Side-chain swaps in a nanobody against a probable Fe(2+)-trafficking protein

The target was the probable Fe(2+)-trafficking protein of Nitrosomonas eutropha.

Target sequence: MARNVQCIKLGCEAEGLDFPPYPGELGKRIFENVSREAWGQWIKHQTMLVNEMRLSMADIKARKYLATQMEAYFFGEGAEQPVGYVPPEK

Starting nanobody, numbered sequentially rather than by an antibody scheme: EVQLVESGGGVVQPGGSLRLSCAASGFTSRRYVDAWYRQAAGIERELIASIFFLGFTYYVDSVKGRFTISRDNSENTMYLQMNSLRAEDTGLYYCARMDLSGKGESYWGQGTLVTVSS

The two are predicted to dock like this:
């Protein structure tokens, strides 16, 4: 009935979503590894990004940006994880 | 109150076409995913297609190229165009909506029966 996942974002078992919330392989990864609670956290974060960056959901570049941010948010891949490590200046 | 109502099911010959409709009412969220599921006798319900509020679509491999999901915002109605139907497409078809703006709440219709028989 209710399905549980090992939520990669929360680090524990939690109730998962009922179906993939995003198309393609990224949607499958989220469905398998992200809880309903963690999804809610991302949605709040996405709303902040849209407001702060003044993004238009009709703009293809904005949608690509948000997809990249979502993948990094849950899985730590892409520019945020390795690029976020910056050696100290001299 | 929120409601999803399917229609358009029926009996069709193999190779035929059918269009299912899902009328949504009472929803206030503008951020959601709509989907079609199907259930054959003795089998668990399976996702077959979905459409995101931004217009992205997803299809499982078994229906890709044959089925098309779409939405008419003026009528608040989602459609599933089913072409090149096969006997294994027979089942009870449900529409569903997941609200993406909060807790990920899901809502389900009652189902419409599709029978593909020779």
């Amino acid at each position: 009935m209710a399905r549980n996942v090992q939520c990669i974002k929360l680090g524990c078992e939690a109730e998962g979503l009922d179906f993939p919330p995003y198309p393609g392989e990224l949607g499958k990864r989220i469905f398998e590894n992200v809880s309903r609670e963690a999804w809610g956290q991302w949605i709040k974060h996405q709303t902040m990004l849209v407001n702060e960056m003044r993004l238009s959901m009709a703009d293809i570049k904005a949608r690509k940006y948000l997809a990249t941010q979502m993948e990094a948010y849950f899985f730590g891949e892409g520019a945020e994880q390795p690029v976020g490590y910056v050696p100290p200046e001299k | 109150e929120v409601q999803l109502v399917e229609s358009g099911g029926g009996v069709v010959q193999p190779g035929g076409s059918l269009r299912l409709s899902c009328a949504a009412s009472g929803f206030t969220s503008r951020r959601y995913v709509d989907a079609w599921y199907r259930q054959a006798a003795g089998i668990e319900r399976e996702l077959i297609a979905s459409i995101f509020f931004l217009g992205f679509t997803y299809y499982v491999d078994s229906v890709k190229g044959r089925f098309t999901i779409s939405r008419d915002n003026s009528e608040n109605t989602m459609y599933l165009q089913m072409n090149s139907l096969r006997a294994e497409d027979t089942g009870l078809y449900y529409c569903a909506r997941m609200d993406l703006s909060g807790k990920g709440e899901s809502y389900w219709g009652q189902g419409t029966l599709v029978t593909v028989s020779s």

Every structure and outcome here was computed, and none was measured at the bench.

The first variant was R31N in the binder's CDR1, where the arginine grazed target Q46 and M57. Built into the starting design, the swap tightened predicted binding, and this variant became the incumbent. N31 only brushed target I43, Q46 and R63, but binder F53 now lay against target Y22, P23 and R63. Removing a long, positive side chain near target R63 may have let CDR2 settle closer.

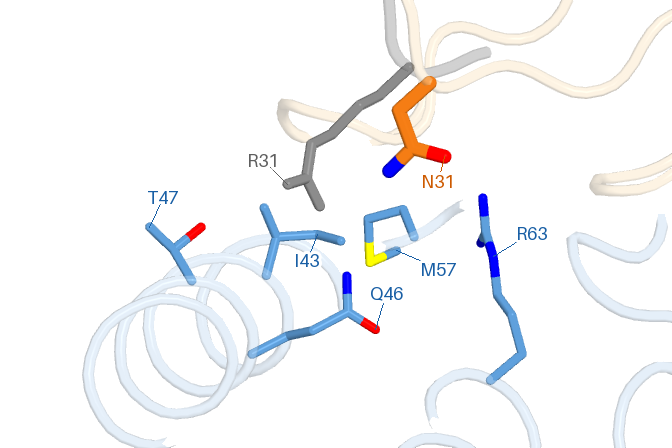
R31N, with the old side chain in gray, the new one in orange, and target I43, Q46, T47, M57 and R63 in blue. Each close-up shows one of several predicted models, with close polar atoms joined by dashes; the discussion ignores those that don't recur across predictions.

Next came A96M and M98V in CDR3. Both original residues rested on target F19, and M98 also reached target L17 and P21. With this pair, the modelled complex was less stable, and the incumbent stayed. No reliable pose emerged. A short, branched valine might not span the hydrophobic patch that methionine covered, though either swap could have been responsible.

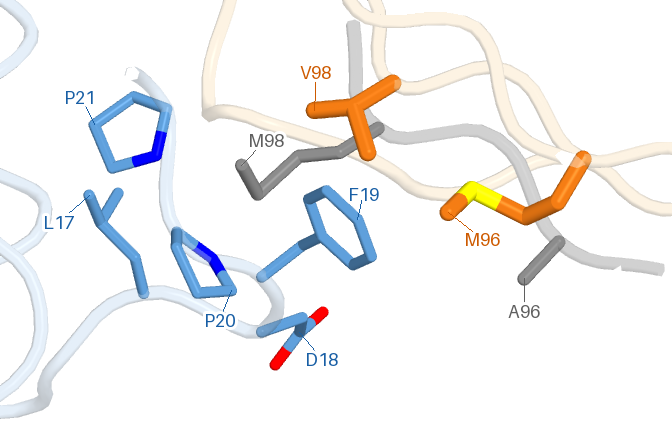
M98V and A96M beside target L17, D18, F19, P20 and P21.

V33P, L54Y and R97Y altered all three CDRs. V33 had sat against target F19 and P21, L54 had met target A58 and I60, and R97 had skimmed target F19. The prediction was for greatly reduced binding, so none was kept. The binder could not be placed with confidence. Proline may have distorted the backbone at a central contact, but its effect was not separated from that of the tyrosines.

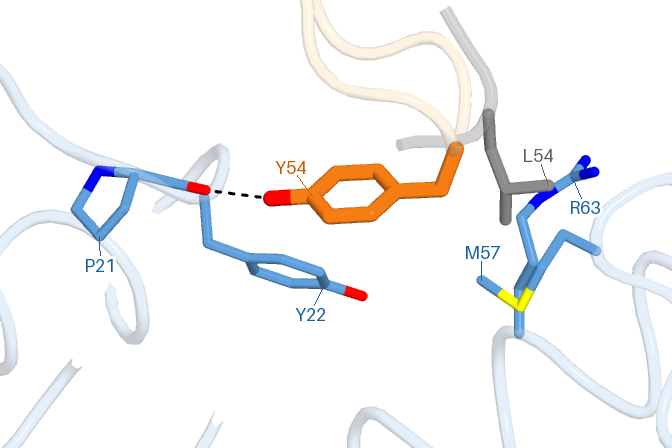
L54Y, with the old binder laid onto the new pose, near target P21, Y22, M57 and R63.

R30D reversed the charge of a CDR1 residue that had no lasting contact with the target. Under this swap, predicted binding was essentially unaffected, and the incumbent stood. D30 found no partner either, which probably explains the tolerance, although some contacts were traded around binder F53 and L54.

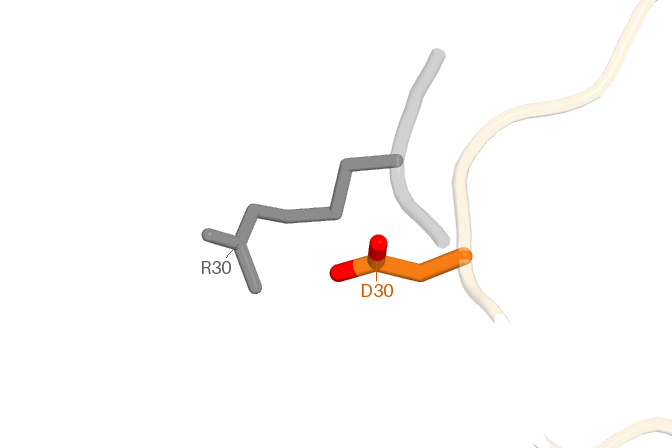
R30D, with no target residue close enough to be drawn.

G102F, K103S and E105Y came together in CDR3. K103 had leaned on target R36 and made a backbone hydrogen bond with it. E105 lightly touched the same arginine, and G102 grazed target W39, G40 and I43. Engineered into the incumbent, the trio loosened predicted binding and was dropped. The pose shifted, all three new residues made only glancing contacts, and binder F52 and F53 left target P23. Losing the hold on target R36 and adding bulk at a glycine were both plausible causes.

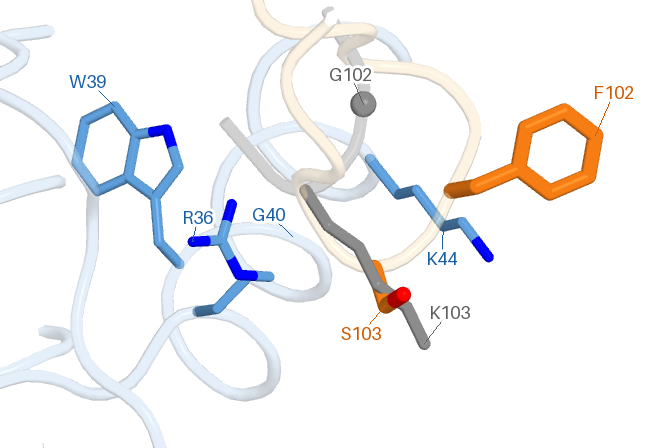
K103S and G102F with target R36, W39, G40 and K44.

A96W greatly enlarged a CDR3 side chain that touched target F19. The computed complex was about as stable as before, and the incumbent was unchanged. In a shifted pose, W96 still met target F19, while binder L47 and F52 gained contact with that ring and binder A35 and Y37 lost it. The gains and losses seem to have cancelled.

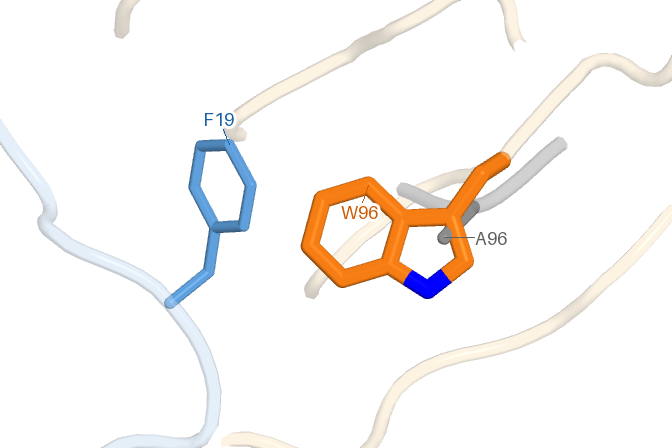
A96W next to target F19.

A35K and G104V replaced two small residues. A35 in CDR1 had abutted target F19, and G104 in CDR3 had made a backbone hydrogen bond to target R36. The predicted call was much weaker binding, and both were discarded. Without a trustworthy pose, the cause was uncertain. Lysine could have buried a charge in a hydrophobic contact, and valine could have strained a turn suited to glycine.

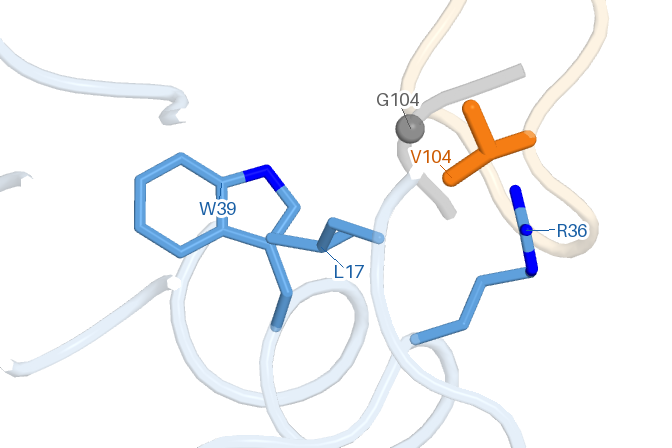
G104V with target L17, R36 and W39.

K103R kept the positive charge on the CDR3 residue that held target R36 through packing and a backbone hydrogen bond. Under this swap, expected binding was much the same, so it was not adopted. R103 merely brushed target R36, E37, W39 and G40, and binder L100 lost its backbone hydrogen bond to target W39. A new salt bridge from binder E44 to target R3 may have helped compensate.

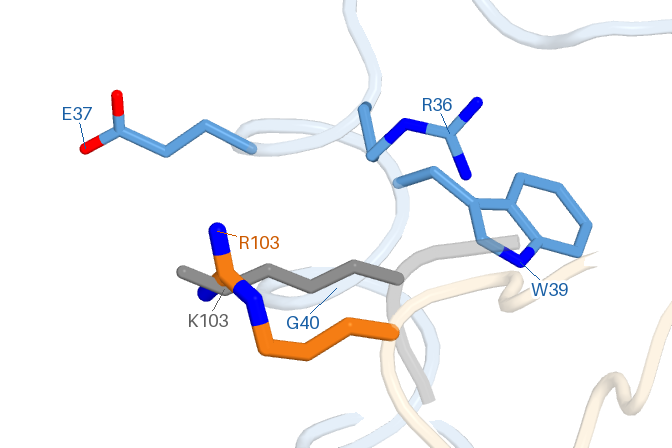
K103R among target R36, E37, W39 and G40.

R97F and S106T sat on opposite sides of CDR3, where R97 had skimmed target F19 and S106 had touched and hydrogen-bonded to target D18. Introduced together, they preserved predicted binding without displacing the incumbent. F97 remained marginal to target F19, and T106 kept both interactions with target D18, presumably because threonine also carries a hydroxyl. Elsewhere, the framework picked up target M1 while CDR2 shed some packing.

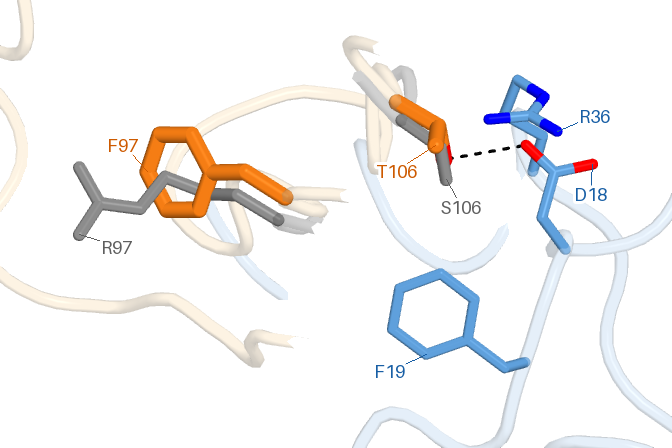
S106T and R97F with target D18, F19 and R36.

The next variant combined L54M in CDR2 with A96W and K103R. The outgoing leucine contacted target A58 and I60, the alanine target F19, and the lysine target R36. The modelled complex was slightly more stable, and all three swaps entered the incumbent. M54 now lay on target Y22, and W96 met target F19 alongside binder L47, S50 and F52. R103 kept the packing and backbone hydrogen bond with target R36, despite bringing like charges close. Since A96W and K103R had each been neutral alone, the small gain may have come from L54M or from the combination.

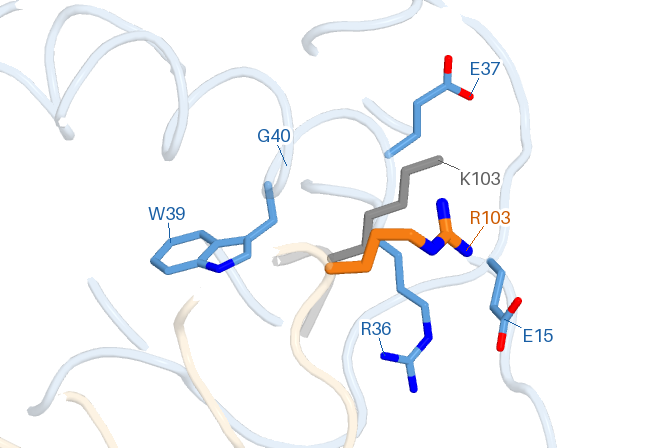
K103R with target E15, R36, E37, W39 and G40.

R30D was then paired with F53S in CDR2. R30 still had no steady partner, whereas F53 rested against target M57 and R63. The prediction was for enhanced binding, and this became the incumbent. Neither D30 nor S53 held on to the target, and binder V33 and F52 lost contact with target P21 and F19, respectively, so the contacts did not explain the gain. The earlier neutrality of R30D pointed toward F53S, but that was in a different background.

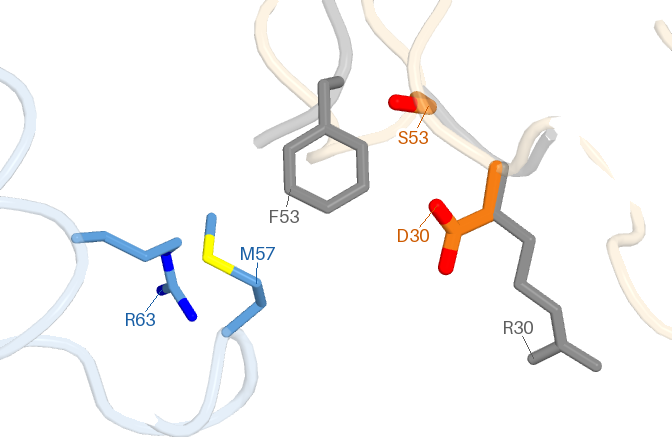
F53S and R30D with target M57 and R63.

F56D put a carboxylate in place of a CDR2 ring that lay against target P23. Under this swap, computed binding was about the same, and the incumbent kept F56. D56 still contacted that proline, and binder M54 gained target R63, suggesting that an aromatic ring was dispensable here.

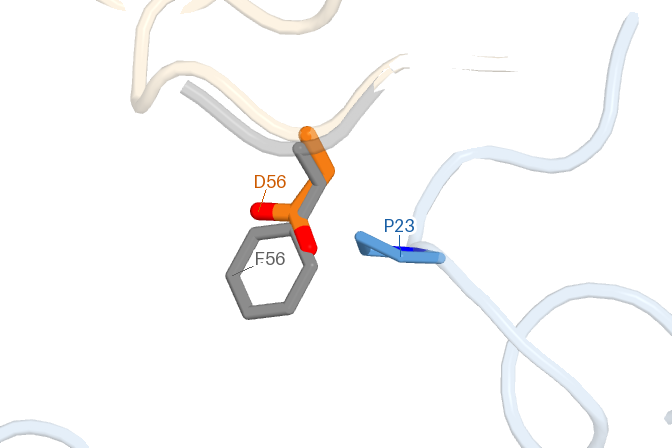
F56D beside target P23.

E105R reversed a CDR3 charge that only grazed target R36. Placed in the incumbent, it loosened predicted binding and was not retained. R105 touched that arginine just as lightly, and no other contacts changed. The likeliest reason was electrostatic, since attraction can turn to repulsion without close packing. The earlier variant containing E105Y had also lost this acid and fared worse.

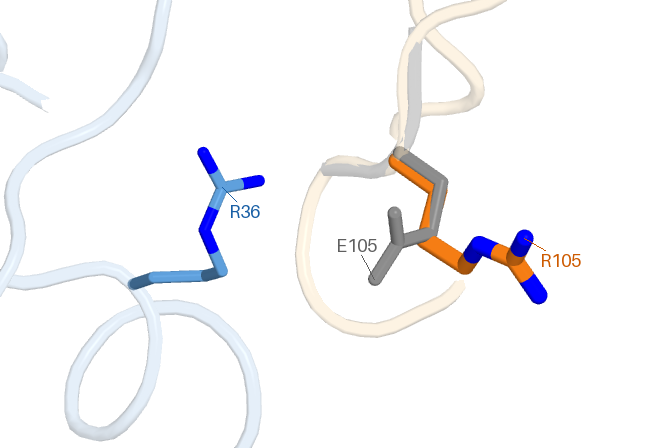
E105R beside target R36.

D34E in CDR1 was combined with S101G and G102R in CDR3. D34 had no consistent target contact, S101 brushed target I43, and G102 skimmed target W39, G40 and I43. With these swaps, the modelled complex was far less stable, and the incumbent stayed. E34 and G101 behaved much like their predecessors. R102 gained a backbone hydrogen bond to target W39, but binder L100 lost its packing on that tryptophan, as did binder R103 on target R36. Moving the glycine may have reshaped the loop, though no single swap could be blamed.

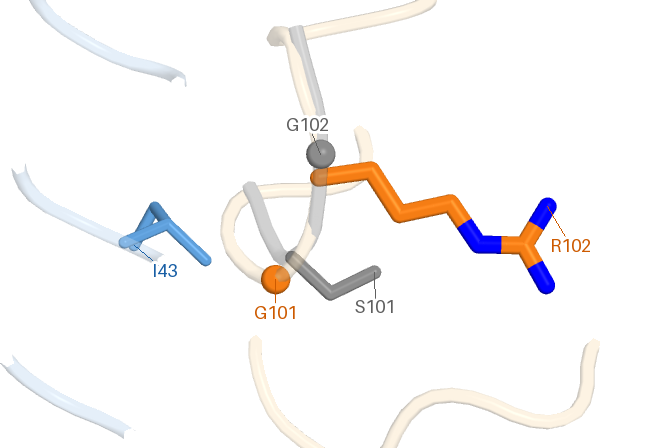
G102R and S101G near target I43.

The best design overall carried R30D, R31N, F53S, L54M, A96W and K103R. Its predicted binding was far better than that of the start, with moderate confidence in the modelled interface.

Final sequence: EVQLVESGGGVVQPGGSLRLSCAASGFTSDNYVDAWYRQAAGIERELIASIFSMGFTYYVDSVKGRFTISRDNSENTMYLQMNSLRAEDTGLYYCWRMDLSGRGESYWGQGTLVTVSS

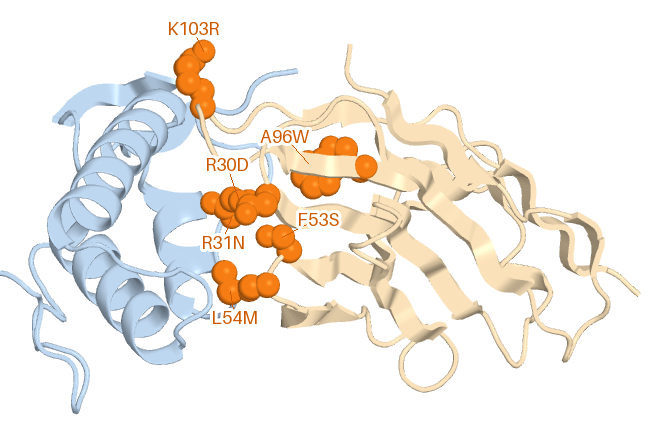
The whole final complex, with the target in pale blue, the binder in pale orange, and side chains that differ from the start as orange spheres.

Taken together, the predictions favored a largely hydrophobic surface against the target loop from F19 to P23. Binder V33, L47, S50, W96 and M98 gathered around target F19, while binder F52, M98 and L100 covered target P21. On the neighboring helix, they favored a CDR3 that offered backbone hydrogen bonds, from L100 to target W39 and from R103 and G104 to target R36. An acid at binder position 105 appeared to suit that arginine, and a small hydroxyl side chain at 106 suited target D18.

At the binder's edge, asparagine was preferred to arginine at 31, serine served at 53 in combination, and 30 and 56 tolerated aspartate. The predictions argued against arginine at 105. Less certainly, because these swaps came in groups, they also argued against proline at 33, lysine at 35, shortening M98, and putting bulky residues in place of G102 or G104.